# Fitting a minibinder to a DUF4180 domain-containing protein

The binder covers a mostly helical surface of a bacterial DUF4180 domain-containing protein, where hydrophobic side chains lie beside polar and charged ones.

Target sequence: MNIQTHLINNTKVAEVISDEMIIRTAEDGLGLLGDIYYQGFDNLIIYDRNITVDFFDLKNRIAGEILQKFSNYRVRLAIVGDFTNYSGKSIRDFIFESNKMGHINFVSSLSEALAKLSKR

Starting minibinder, 68 residues: MISEEKKEEGLEIMEENYDDYLKLYDFFEDEKFTAEEFAELMAYAKEEMSDENYTNVWFVYATFAAAH

Predicted structure:
């Protein structure tokens, strides 16, 4: 796993660069959070291709555990992917409300992720 | 409609435990509040808590609500 650093408007953002599945369990997500937190990042970008599809099934608690910890450590997150095909009410409401709060963001491109994380 | 007493009780628990996933999840699983009362409580919490602490609690509530 490689981390690319972005500096935008004095905001330091870590981007995960990998072809591998990085987040398969809640423990994987907490491990990633810890790694970037102790490297001094408080903004993270990761791609949906690096996250298990089970993350998006809210009832298995993976998303809740991981994202609550990101919020708890005040590390902002942008997940880059295509979310237009989620049809379940729970996941659609979750994405909508999360984007509205702005701490955890579901976006469609790197450019959008950087714009979201460089704003307050 | 949730009573003022229940709103303040729920808010106190969420403010004391906003960073504790398991304790918050157990709170939501308690039979003390109905689903409608929790929805009202979350709206109240959004008004009263800091955005950061509300976000912590909301992620736990959303996973609970999806399972129930």
């Amino acid at each position: 796993m490689n981390i690319q650093t972005h500096l935008i408007n004095n905001t330091k953002v870590a981007e995960v660069i990998s072809d591998e599945m990085i987040i398969r369990t809640a423990e994987d997500g907490l491990g990633l959070l810890g790694d970037i937190y102790y490297q001094g990042f408080d903004n993270l970008i990761i791609y949906d291709r690096n996250i298990t599809v089970d993350f998006f099934d809210l009832k298995n608690r993976i998303a809740g555990e991981i994202l609550q910890k990101f919020s708890n450590y005040r590390v902002r997150l942008a997940i880059v992917g295509d979310f237009t095909n989620y049809s379940g009410k729970s996941i659609r409401d979750f994405i909508f409300e999360s984007n509205k709060m702005g701490h955890i963001n579901f976006v469609s491109s790197l450019s959008e992720a950087l714009a979201k994380l460089s704003k307050r | 409609m949730i009573s003022e007493e229940k709103k303040e009780e729920g808010l106190e628990i969420m403010e004391e435990n906003y960073d504790d996933y398991l304790k918050l999840y157990d709170f939501f699983e308690d039979e003390k509040f109905t689903a409608e009362e929790f929805a009202e409580l979350m709206a109240y919490a959004k008004e009263e808590m800091s955005d950061e602490n509300y976000t912590n609690v909301w992620f736990v509530y959303a996973t609970f609500a999806a399972a129930h």

The binder's fourth helix lies across target L67, F94, M101 and I104 and reaches the polar S71, N72 and R74. Its second helix meets target R61, G64 and E65. All structures and binding effects described here are computed, not measured. Each step mutates the current lead, the best design so far.

## Step 1: T55L

Problem: Binder T55, in the fourth helix, rests against target M101. Does T55L help or harm predicted binding?

Solution: Neither, really, so threonine stays. Leucine also reaches target S71 and H103, but the extra contact brings no evident benefit.

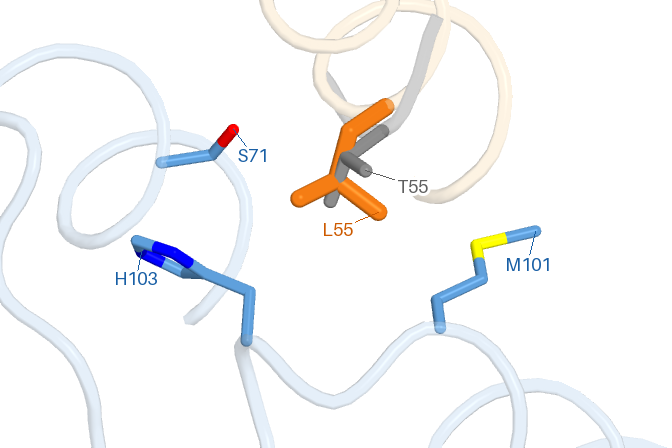
T55L beside target S71, M101 and H103, with the old side chain gray, the new one orange and target residues blue. Throughout, dashed lines are the polar contacts of just the one model drawn; the text goes by what most predictions agree on, which may be fewer bonds.

## Step 2: W58I

Problem: Binder W58, in the fourth helix, covers target F94, E97 and M101. Where does W58I stand relative to the current lead?

Solution: Far behind in predicted binding, and it is dropped. The variant cannot be placed reliably on the target. A smaller, branched side chain probably cannot replace a broad aromatic face here.

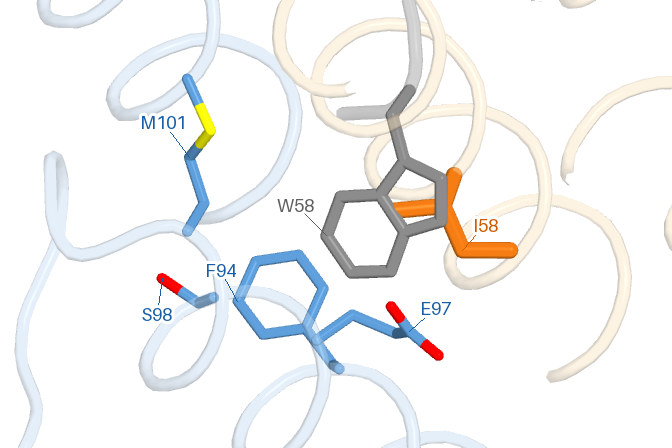
W58I with target F94, E97, S98 and M101.

## Step 3: Y21R

Problem: Binder Y21, in the second helix, lies over target G64 and E65. Is it correct that Y21R outperforms the current lead?

Solution: Incorrect; it is predicted to underperform and is discarded. No dependable binding arrangement emerges. Although arginine could in principle pair with target E65, a ring may better suit the flat surface at glycine.

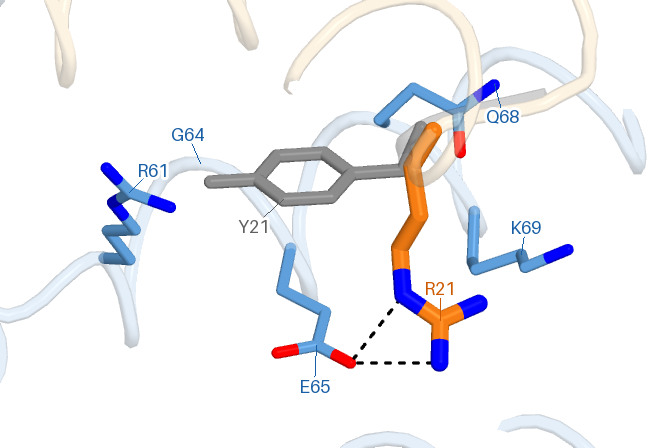
Y21R with target R61, G64, E65, Q68 and K69.

## Step 4: T55F

Problem: T55F puts a ring where the binder's threonine touches target M101. True or false: this makes a weaker binder.

Solution: True, predicted binding weakens, and threonine stays. The complex is too uncertain to interpret, but since leucine is tolerated, the larger, rigid ring may be hard to accommodate.

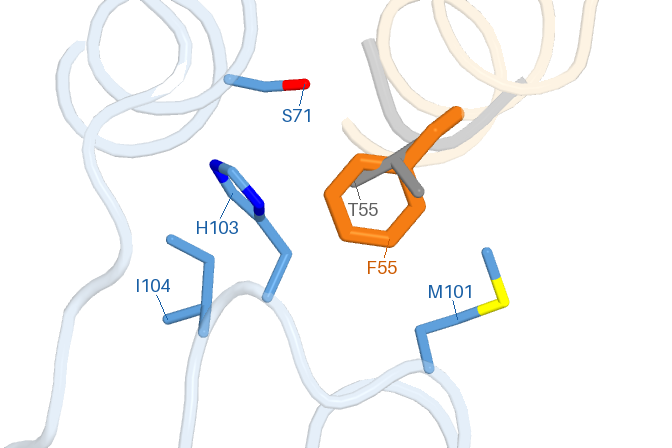
T55F with target S71, M101, H103 and I104.

## Step 5: Y21W

Problem: Y21W enlarges the binder ring over target G64 and E65. Does the variant gain or lose affinity?

Solution: It gains predicted affinity and becomes the current lead. Tryptophan keeps those contacts and extends to target R61 and Q68. Its wider face probably buries more of the helix surface left open by glycine.

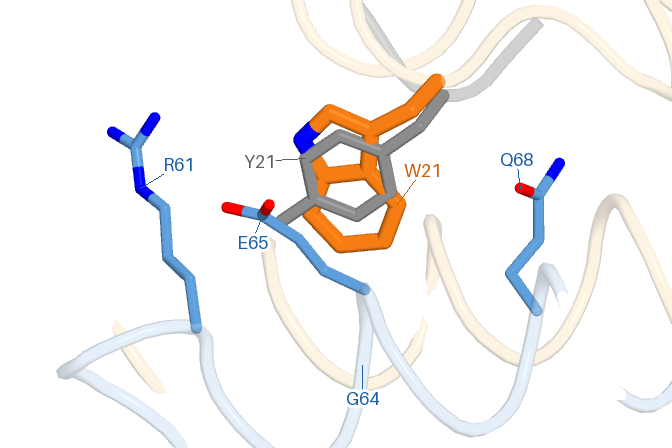
Y21W with target R61, G64, E65 and Q68.

## Step 6: F59Y

Problem: Binder F59, in the fourth helix, sits among target L67, Q68, S71, F94 and I104. True or false: F59Y binds less tightly than the current lead.

Solution: False; it is predicted to bind more tightly and is carried forward. The ring leaves target S71, adds S98 and M101, and hydrogen-bonds to S98. Tyrosine seems to suit a hydrophobic pocket that also offers a polar partner.

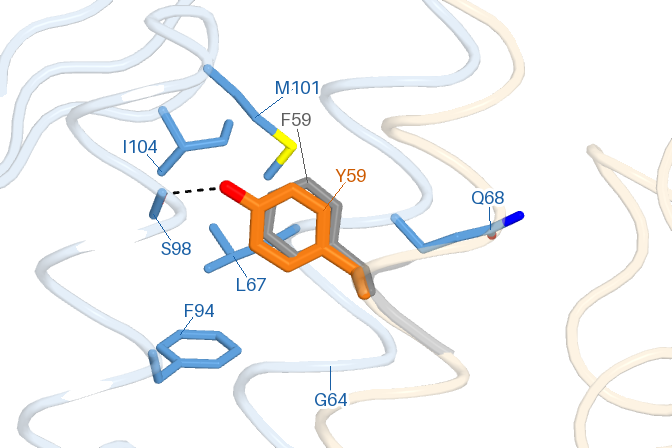
F59Y with target L67, Q68, F94, S98, M101 and I104.

## Step 7: N56V

Problem: Binder N56, in the fourth helix, hydrogen-bonds to target S71, R74 and the backbone of N72. Does N56V help or harm?

Solution: Neither, by prediction, so asparagine stays. Valine nestles against target Q68, S71 and N72, while binder Y18 loses its backbone bond to target Q68 and binder W21 leaves target R61. Nonpolar contact may offset the lost bonds.

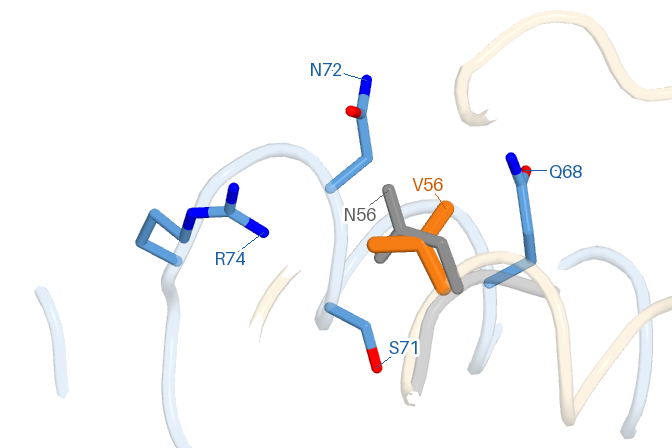
N56V with target Q68, S71, N72 and R74.

## Step 8: W21K, Y25W, Y59T and A66W

Problem: Binder W21 covers the patch around target G64, and binder Y59 fills the pocket by target S98. Binder Y25 and A66 touch target R61 and L58, respectively. Where does combining W21K, Y25W, Y59T and A66W leave the design?

Solution: Far behind the current lead in predicted binding, with no trustworthy placement, so nothing is kept. Losing the rings at binder 21 and 59 is a plausible cause, though no mutation is isolated.

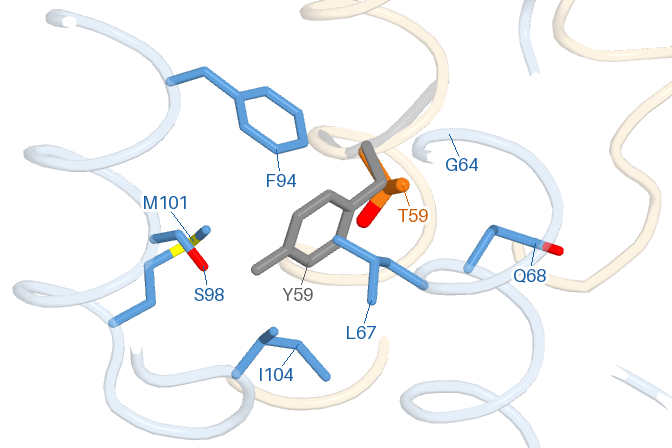
Y59T, with the variant laid onto the earlier design's pose, among target L67, F94, S98 and I104.

## Step 9: T63D

Problem: Binder T63, in the fourth helix, touches target R61 in the current lead. Is it correct that T63D outperforms that lead?

Solution: Incorrect; predicted binding is far worse, and threonine stays. Aspartate touches target R61 and G64 and hydrogen-bonds to the backbone of G64 and E65. Target G64 also exchanges contact with binder W21 for binder Y59. Burying a charge may cost more than the new bonds repay.

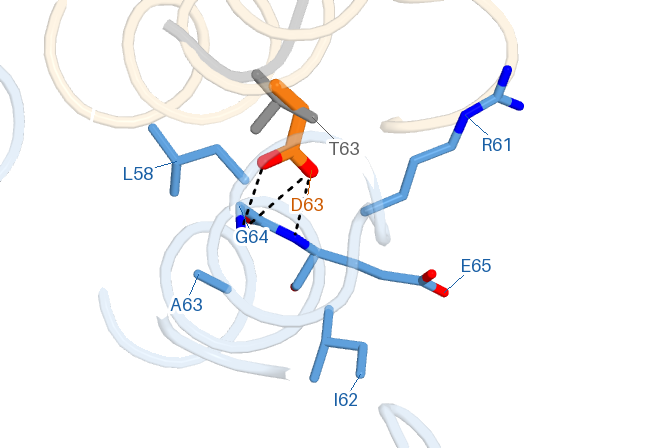
T63D with target L58, R61, G64 and E65.

## Step 10: T63I

Problem: T63I places a larger, nonpolar side chain where the binder's threonine meets target R61. True or false: binding weakens.

Solution: True, predicted binding weakens greatly, and the mutation is dropped. Isoleucine touches target L58, R61 and G64, which does not explain the loss. Taken with T63D, this suggests a tight site suited to a small, neutral, polar residue.

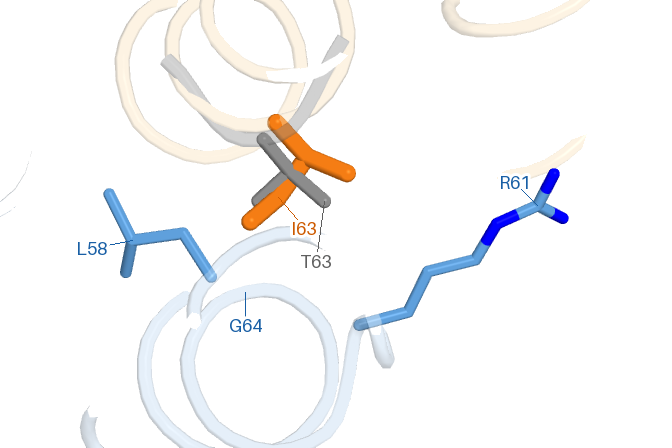
T63I with target L58, R61 and G64.

## Step 11: Y18F, E29Y, N53D and A62L

Problem: Binder loop residue Y18 bonds through its backbone to target Q68, and second-helix E29 grazes target R61. In the binder's fourth helix, N53 hydrogen-bonds to target R74 and A62 touches target F94. With Y18F, E29Y, N53D and A62L, is affinity gained or lost?

Solution: Much predicted affinity is lost, and the set is discarded. No reliable complex is available to assign blame. Leucine crowding target F94 is one possibility.

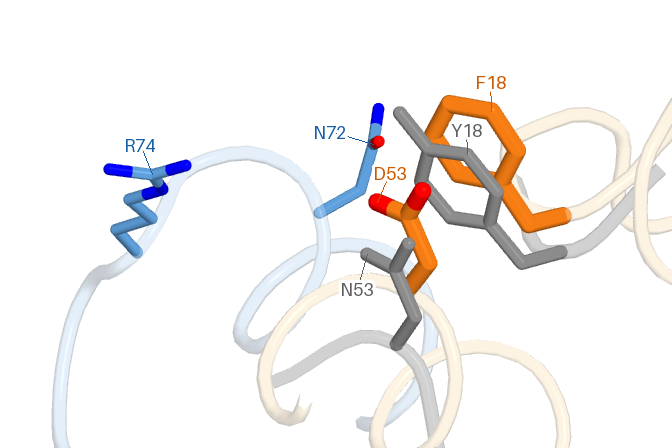
Y18F and N53D with target N72 and R74.

## Step 12: E52S

Problem: Binder E52, in the fourth helix, leans on target R74 and bonds to it through the backbone. True or false: E52S binds less tightly.

Solution: False; predicted binding is roughly equal, and glutamate stays. Serine only brushes target S71 and R74, suggesting that the original contact contributes little.

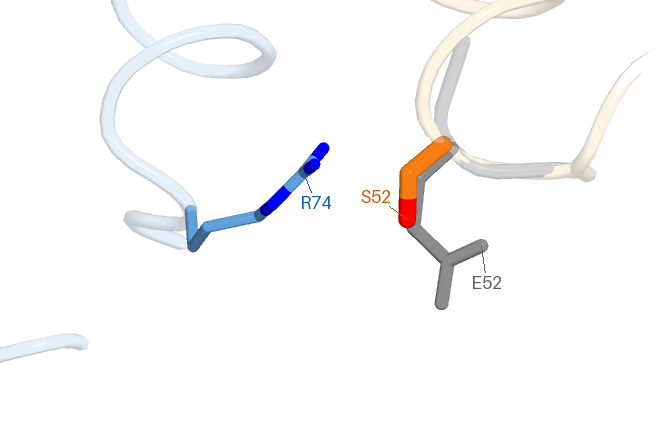
E52S with target R74.

## Step 13: N56Q

Problem: N56Q lengthens the binder amide that bonds to target S71, N72 and R74. Does it help or harm?

Solution: Neither, in the predictions, so the current lead stands. Glutamine hydrogen-bonds to target Q68 instead, still touching S71 and N72. Target R74 trades hydrogen bonds with binder E52 and N53 for a salt bridge to E52, and binder V60 leaves target Q68. These exchanges appear to balance.

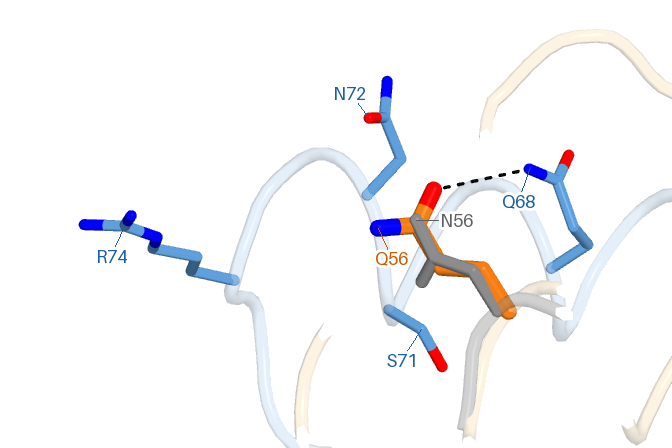
N56Q with target Q68, S71, N72 and R74.

## Step 14: D19Y

Problem: Binder loop residue D19 skims target Q68, K69 and N72. Where does D19Y stand against the current lead?

Solution: Level in predicted binding, and it is not adopted. Tyrosine makes the same glancing contacts, probably burying too little surface to matter.

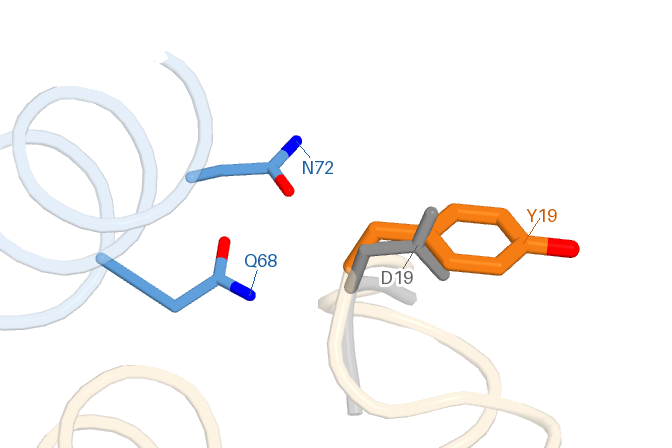
D19Y with target Q68 and N72.

## Step 15: W21S, E52Y, N56V and A66Y

Problem: Binder W21 covers target R61, G64, E65 and Q68. Binder E52 and N56 engage the region around target R74, and binder A66 touches target L58. Is it correct that W21S, E52Y, N56V and A66Y together outperform the current lead?

Solution: Incorrect; they are predicted to underperform and are dropped. Binder S21 scarcely reaches target Q68, Y52 lies on target R74, V56 meets target Q68, S71 and N72, and Y66 turns to target S90, D93 and F94. Binder Y25 gains a bond to the backbone of target E65, and binder E29 a salt bridge to target R61. Losing tryptophan may outweigh these gains, though its effect is not isolated.

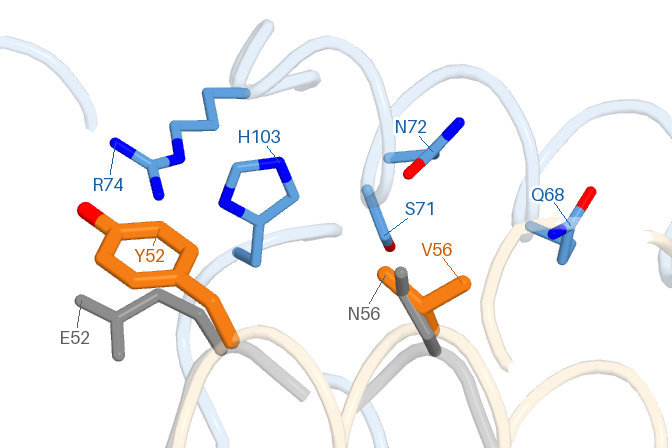
N56V and E52Y with target Q68, S71, N72, R74 and H103.

## Step 16: A62W

Problem: Binder A62 sets its methyl group against target F94. True or false: A62W makes a weaker binder.

Solution: True, it is predicted to be far weaker, so alanine stays. Tryptophan touches target D93 and F94 and hydrogen-bonds to the backbone of S90, but binder W21 loses target R61. The bulk may disturb how the helices sit.

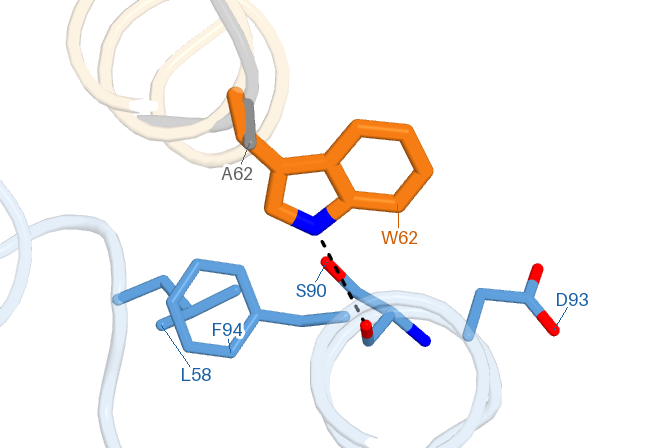
A62W with target L58, S90, D93 and F94.

## Step 17: D20S, N53I, N56P and W58F

Problem: Binder loop residue D20 grazes target Q68. Binder N53 bonds to target R74, binder N56 to target S71, N72 and R74, and binder W58 covers target F94, E97 and M101. With D20S, N53I, N56P and W58F, is affinity gained or lost?

Solution: Predicted affinity is gained, and this becomes the current lead. Binder S20 remains peripheral and I53 has no consistent partner, while P56 meets target Q68 and S71 and binder F58 keeps tryptophan's contacts. The backbones of binder Y18 and D19 gain bonds to target N72 and K69, respectively, and binder K46 forms a salt bridge with target E97. Binder E52 releases target R74, and binder T55 leaves target M101. The binder may settle into a better fit, but no single mutation can take the credit.

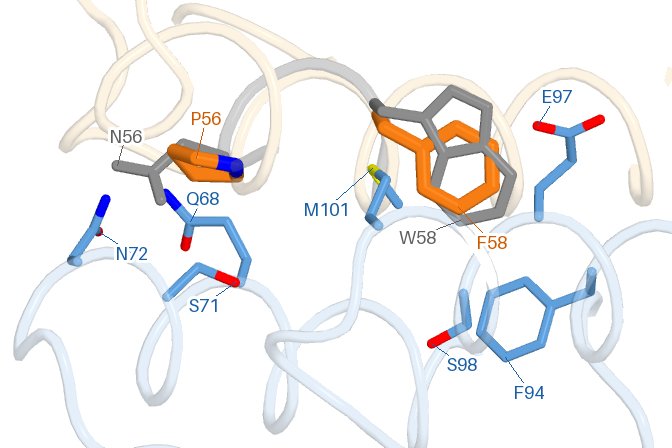
N56P and W58F with target Q68, S71, F94, E97 and M101.

## What this target wants from a binder

The best design carries D20S, Y21W, N53I, N56P, W58F and Y59 from the F59Y mutation. Its interface is confidently modelled, and its predicted binding is far better than the start's.

Final sequence: MISEEKKEEGLEIMEENYDSWLKLYDFFEDEKFTAEEFAELMAYAKEEMSDEIYTPVFYVYATFAAAH

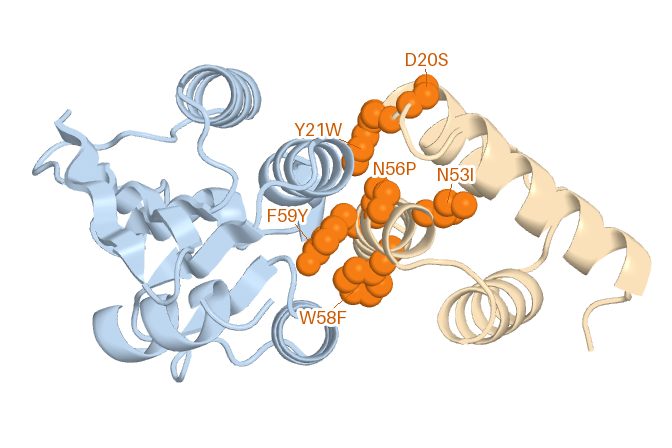
The final complex, with the target pale blue, the binder pale orange and side chains that differ from the start as orange spheres.

The predictions favor aromatic anchors on the binder: tryptophan at 21 over target G64, tyrosine at 59 in the hydrophobic pocket containing target S98, and a ring at 58 against target F94 and M101. Nearby they favor small residues, alanine at binder 62 and threonine at 63.

Binder positions 19, 52 and 56 tolerate the replacements tried singly, and the hydrogen bonds to target R74 appear dispensable. The predictions argue against removing the anchoring rings, or placing phenylalanine at binder 55, tryptophan at 62, or aspartate or isoleucine at 63, even where the replacement makes new contacts.